Side-chain preferences of a minibinder against a bacterial HEPN domain-containing protein

The target is a bacterial HEPN domain-containing protein, with the sequence: MQAEMLELAKYRIGKAKECLADAIDAFEENRLSNSINRSYYAMFHATRALLAPESFDSKKHSSILGYFNQHYIASKKIDACYYQMIANAFRVRNKTDYDDFYIVSKAEAQQQLDNAQAFVGFIDDFIADMRYYK

The starting minibinder has the sequence: SRRLRRLFLQLRKLLEENLQKAKDKGDVPSQDLFRALIAAVDEALKTPTEKALADLIAALAANSNKATRDGGTYTFVANTPNEIYTFVLELN

Predicted structure:
């Protein structure tokens, strides 16, 4: 892994952790839509961190998720549950961005936050392991 | 209007989905909330006018602990004994 790609990956993990902190703060204030949004972006930035060594990036969220699925999930490098986490979060985020009406429960926001914490933690460790084994 | 009818049908579908989730959990107070809101949407669907929309917004507010408006966005927070719901309506 080139040093530049490693630094970009570290930067994007940092962004993911900032989004997690924002999601936690919003959740504690019962700003549930904001918490769900930040939970998704935490997972999205972590995914972009993972893809930095691949030199893949896109302005389209669906392209980022698709590349992650094809190169890490379909290949069984990463368990499919992590794809399910971010794909579900993306679908829920799309509802809040494009639907005239949406409903979010505190239980749903809690699940998204728990998923984001697990996802970011896993990706952070996965990237660290890649540095050791190349 | 055709636009309003479409919006009310979308809201009705969303409320039915959440009613089913509440049934699956055995959450009776949440079921009562969603049944009341579905009834309000069904009333609005009889004559989908701007008055019907205003009446529906009032029903959401009446069933909520907090209601706020920021421009065209209405946000309602409803606390039941078992759950907290946020309803967001983006009306342009």

All structures, and all judgements of whether an edit raises, lowers or preserves binding, are computed rather than measured.

The edit p.Phe87Ile would seem to leave predicted affinity for the target higher. Both side chains rest on target Ile103 from the binder's third strand, and binder Gln10 now reaches target Phe101. The smaller, β-branched isoleucine may suit this strand position better. This variant becomes the parent sequence, the best design so far and the basis for comparison.

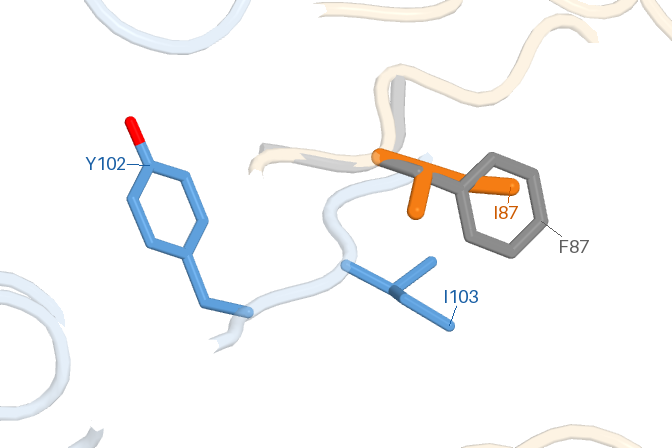
The edit p.Phe87Ile is shown with the old side chain gray, the new one orange, and target Tyr102 and Ile103 blue. Only one of the repeated predictions is pictured each time, with dashes for its possible hydrogen bonds; the text goes by what most predictions agree on, which may be fewer bonds.

The overall prediction for p.Thr86Asn is essentially unaffected binding. This third-strand position keeps its backbone hydrogen bond with target Val104, while asparagine also bonds to the backbone of target Asn30 and Leu32 and lies against Leu32. The new bonds may only repay the cost of displacing water, and the parent sequence stands.

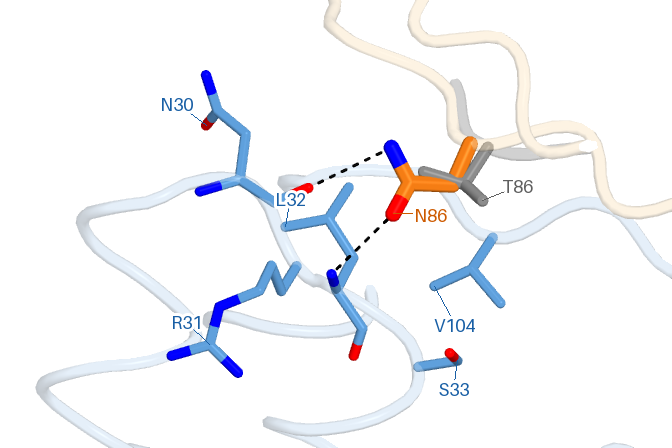
The edit p.Thr86Asn appears beside target Asn30, Leu32 and Val104.

Together, p.Leu11Ile and p.Asn18Gln are expected to leave the complex about as stable as before. These first-helix residues still meet target Phe101 and Ile103, respectively. Target Phe101 trades contact with binder Leu7 and Gln10 for Leu15 and Ile87, perhaps an even exchange. Neither edit is kept.

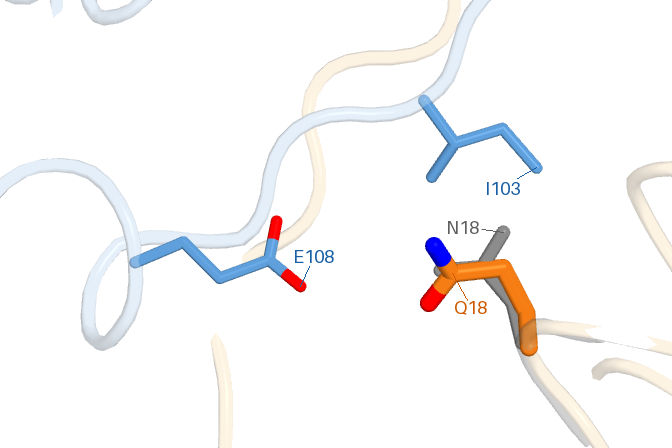
The edit p.Asn18Gln is drawn with target Ile103 and Glu108.

As for p.Asn18Leu, the variant is predicted to bind far more loosely and is set aside. Leucine touches target Ile103 as asparagine does, although binder Leu91 loses target Phe101. The contacts hardly explain so large a loss; position 18 may need a polar amide.

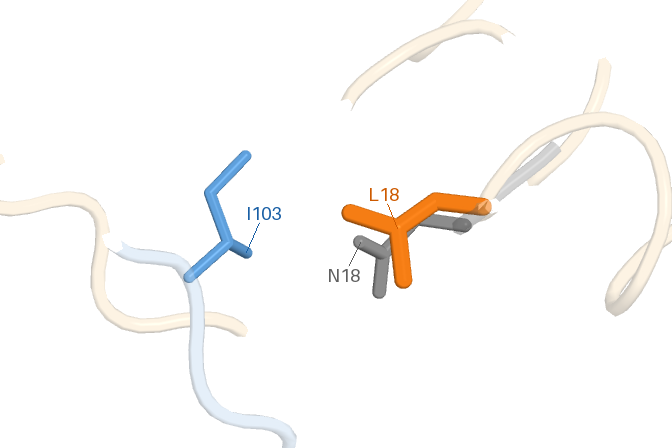
The edit p.Asn18Leu appears next to target Ile103.

The computed estimate is that p.Gln10Phe with p.Asn18Asp weakens binding. Both first-helix positions keep their partners, target Phe101 and Ile103, but the surrounding packing shifts, and binder Leu14 loses target Tyr102 and Ile103. Either the bulky ring or the new charge beside a nonpolar surface could be responsible, and both edits are dropped.

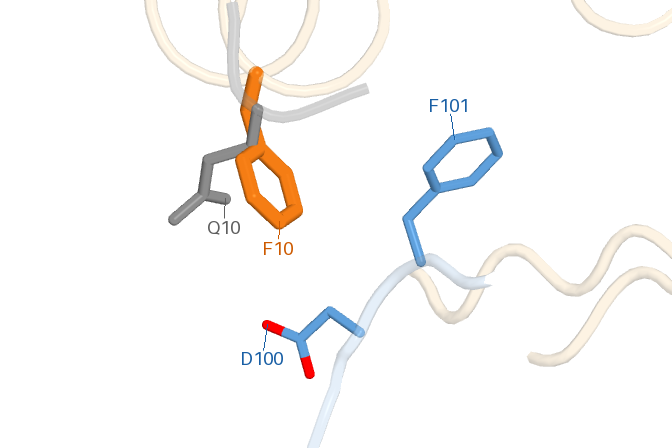
The edit p.Gln10Phe is shown with target Asp100 and Phe101.

It would seem that p.Phe34Tyr leaves modelled affinity about where it was. Either ring reaches target Ile103 from the binder's second helix, and the added hydroxyl finds no hydrogen-bond partner on the target. The parent sequence keeps phenylalanine.

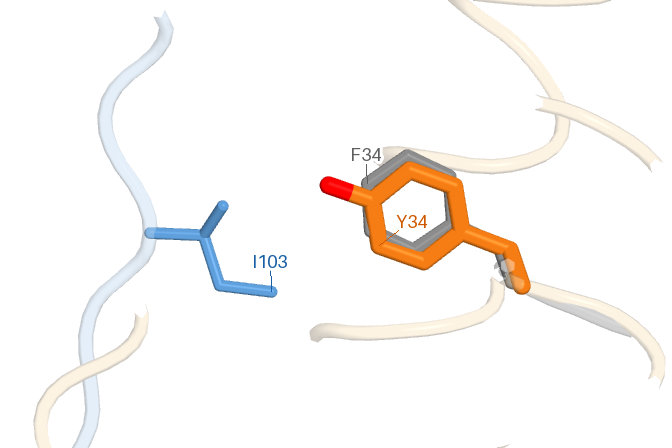
The edit p.Phe34Tyr is drawn beside target Ile103.

For p.Gln10Glu, the net result is little change in predicted binding. Glutamate is close to glutamine in shape and likewise leans on target Phe101, so this contact appears to tolerate a negative charge. The edit is not retained.

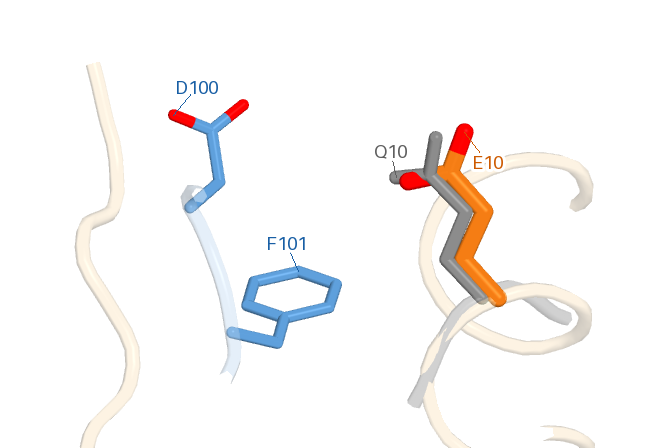
The edit p.Gln10Glu appears with target Asp100 and Phe101.

The edit p.Leu91Lys is expected to weaken the complex. Leucine, in the loop after the binder's third strand, lies against target Phe101, whereas lysine makes no lasting contact with the target, and binder Gln10 also loses the ring. Nonpolar cover for Phe101 probably matters here, and leucine stays.

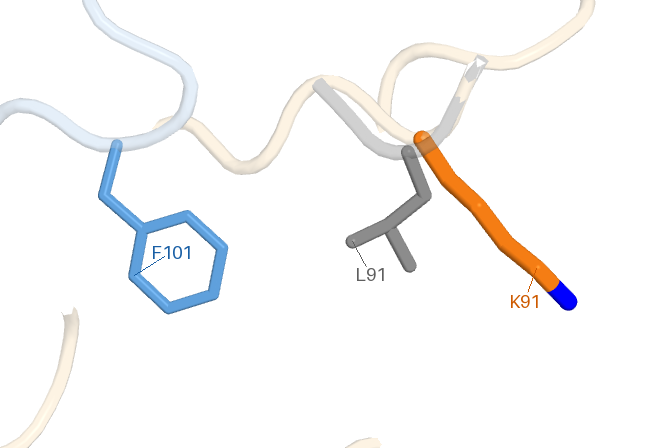
The edit p.Leu91Lys is shown near target Phe101.

With p.Gln10Met, the binder is predicted to hold the target much as the parent sequence does. Methionine preserves the contact with target Phe101. Since amide, acid and thioether all serve similarly, position 10 is probably peripheral, and glutamine remains.

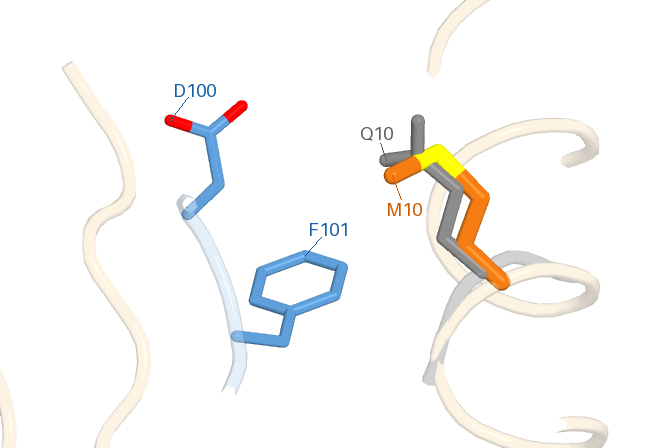
The edit p.Gln10Met is drawn with target Asp100 and Phe101.

The expectation is that p.Leu11Ala with p.Val88Pro greatly weakens binding. In the parent sequence, Leu11 touches target Phe101, and Val88 packs against target Tyr102 and pairs with its backbone; the variant cannot be placed reliably on the target. Alanine offers less nonpolar surface, and proline lacks the amide hydrogen used in strand pairing. Either could contribute, and neither is kept.

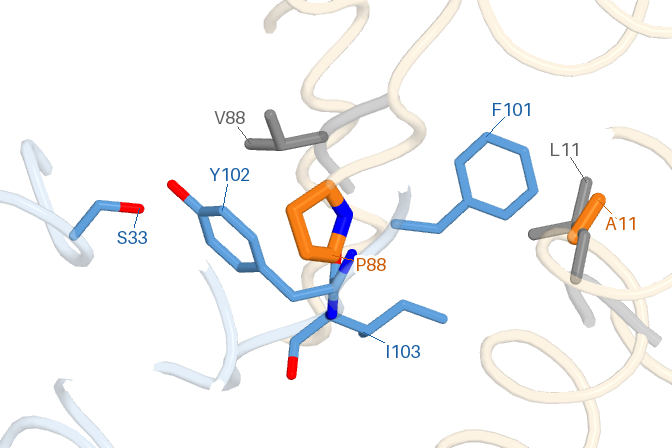
The variant with p.Leu11Ala and p.Val88Pro is laid onto the parent sequence's pose, beside target Phe101, Tyr102 and Ile103.

It appears that p.Glu83His leaves predicted affinity far lower. Glutamate, in the binder's third strand, contacts target Ser105 and hydrogen-bonds to the backbone of target Lys106 and Ala107, while histidine yields no dependable bound structure. The carboxylate plausibly caps the start of a target helix, a role histidine would fill poorly. Glutamate is retained.

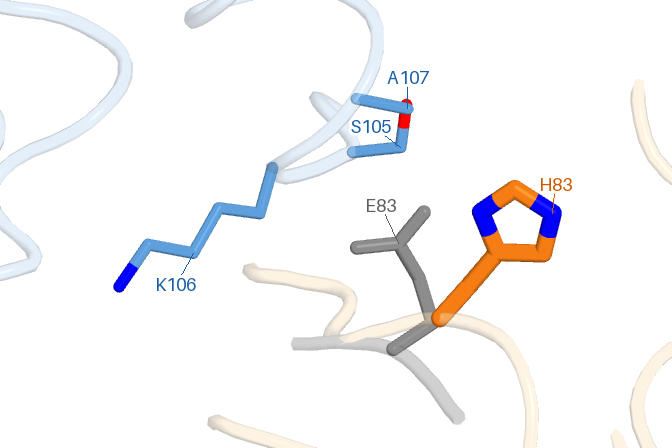
The edit p.Glu83His appears with target Ser105, Lys106 and Ala107.

The verdict on p.Tyr85Ser is much poorer predicted binding. Tyrosine extends from the third strand across target Ile103 and Ser105, whereas serine only grazes target Val104 and Ser105. A new hydrogen bond from binder Glu83 to target Ser105 apparently cannot replace the ring's packing, and the edit is discarded.

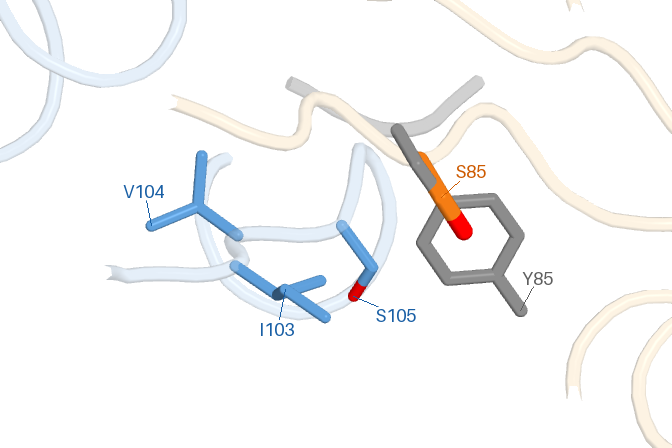
The edit p.Tyr85Ser is shown with target Ile103, Val104 and Ser105.

The edit p.Glu90Lys is expected to strengthen the complex. This third-strand position keeps its packing and backbone pairing with target Asp100, and lysine adds a hydrogen bond to the backbone of target Thr96. A positive charge probably suits the acidic stretch of target Asp97, Asp99 and Asp100. Although binder Lys21 loses its salt bridge to target Glu108, this variant becomes the parent sequence.

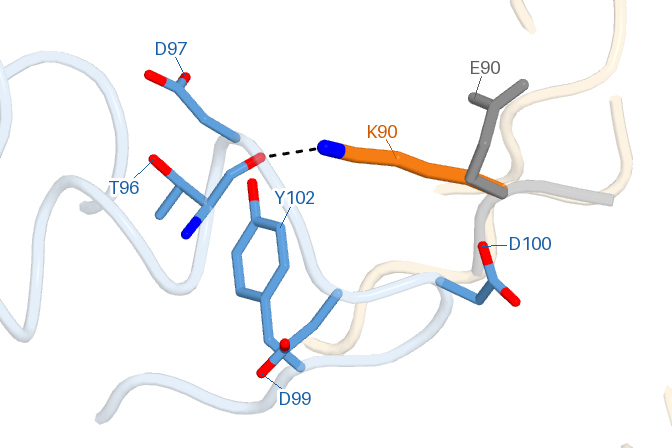
The edit p.Glu90Lys is drawn among target Thr96, Asp97, Asp99 and Asp100.

It would seem that p.Leu14Tyr leaves computed affinity lower. Tyrosine keeps this first-helix position's contacts with target Phe101, Tyr102 and Ile103 and adds a hydrogen bond to target Lys95. However, binder Leu7, Gln10 and Leu91 all lose target Phe101, while only Ile87 gains it, suggesting that the larger side chain disturbs the surrounding fit. Leucine is kept.

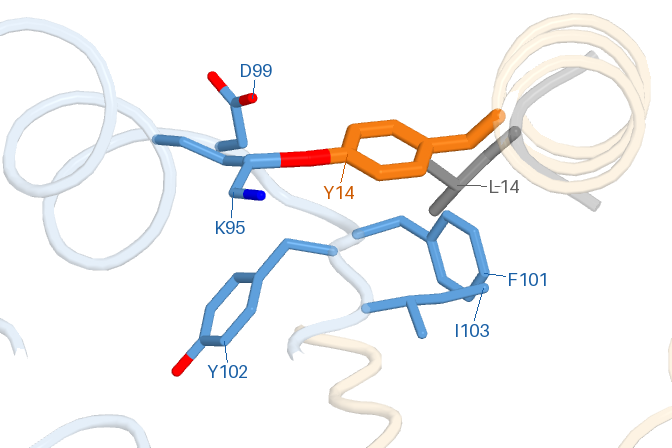
The edit p.Leu14Tyr appears with target Lys95, Phe101, Tyr102 and Ile103.

For p.Val77Gln with p.Thr86Asn, the net prediction is improved binding. Valine in the binder's second strand has no persistent target contact, but glutamine reaches target Asn30. Binder Asn86 again bonds to the backbone of target Asn30 and Leu32, binder Ile84 also meets Asn30, and the salt bridge from binder Lys21 to target Glu108 returns. Because p.Thr86Asn alone is neutral in an earlier parent sequence, Gln77 probably contributes, though it may depend on Asn86. Both edits enter the parent sequence.

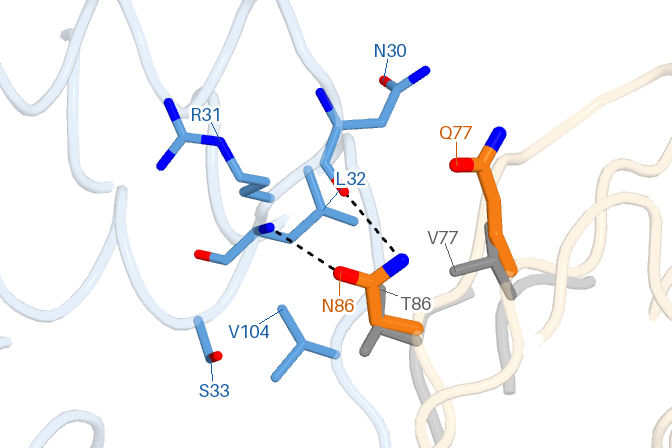
The edits p.Val77Gln and p.Thr86Asn are shown with target Asn30, Leu32 and Val104.

As for p.Leu89Lys, the variant is predicted to bind far more loosely. Leucine in the third strand sits against target Phe101, and with lysine the binder's placement becomes uncertain. A charge is presumably costly within this nonpolar cluster, and the edit is rejected.

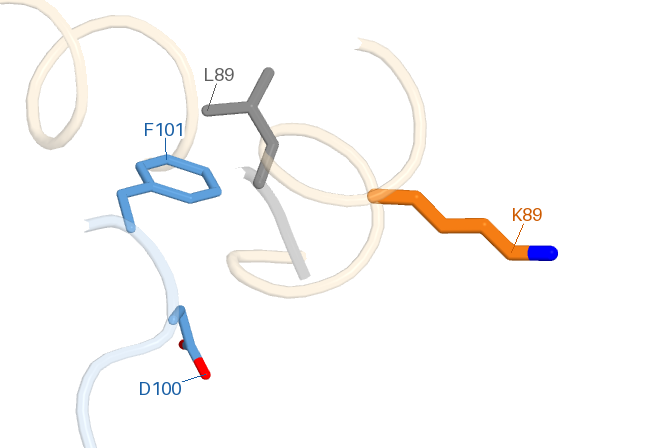
The p.Leu89Lys variant is laid onto the parent sequence's pose, beside target Asp100 and Phe101.

The computed estimate is that p.Ile84Lys with p.Val88Ala weakens binding. Both third-strand positions keep their backbone hydrogen bonds, but binder Lys84 loses isoleucine's contact with target Asn30 and brings a like charge close to target Lys106. Binder Ala88 still touches target Tyr102, with a smaller side chain. Repulsion, reduced packing or both may be responsible, and neither edit is kept.

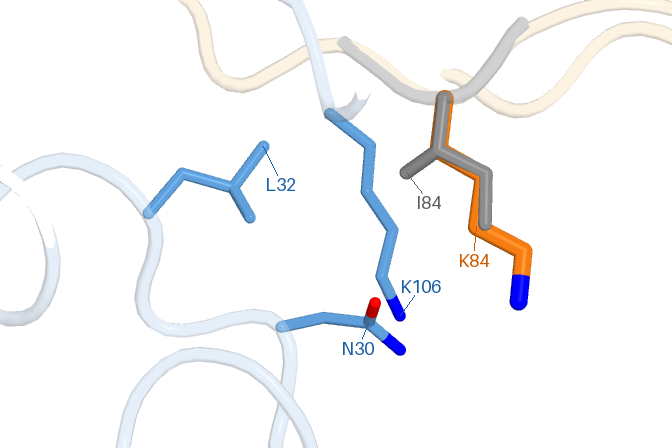
The edit p.Ile84Lys is drawn with target Asn30, Leu32 and Lys106.

The best design overall carries p.Val77Gln, p.Thr86Asn, p.Phe87Ile and p.Glu90Lys, and is predicted to bind far better than the starting minibinder. Its sequence is: SRRLRRLFLQLRKLLEENLQKAKDKGDVPSQDLFRALIAAVDEALKTPTEKALADLIAALAANSNKATRDGGTYTFQANTPNEIYNIVLKLN

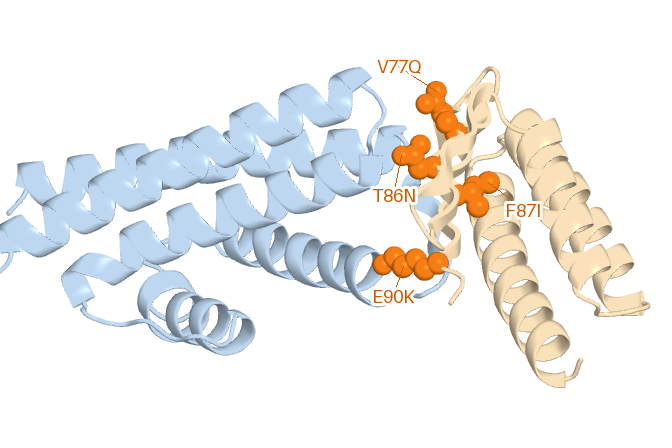
The final complex is shown with the target pale blue, the binder pale orange, and side chains that differ from the start as orange spheres.

The predictions favor a binder whose third strand pairs, through the backbone at positions 84, 86, 88 and 90, with target Lys106, Val104, Tyr102 and Asp100. They favor nonpolar cover for target Phe101 and Ile103, supplied by binder leucines 7, 11, 14, 89 and 91, a ring at 85 and isoleucine at 87. Around this core, the preferred binder residues are glutamate at 83 against the start of a target helix, lysine at 90 beside the acidic stretch, a neutral amide at 18, and Gln77 together with Asn86 near target Asn30. Binder position 10 accepts several flexible side chains, and 34 accepts phenylalanine or tyrosine.

The predictions disfavor lysine at binder positions 89 or 91, tyrosine at 14, leucine at 18, histidine at 83 and serine at 85. On the less certain evidence of paired edits, they also argue against proline within the pairing strand and a positive charge beside target Lys106.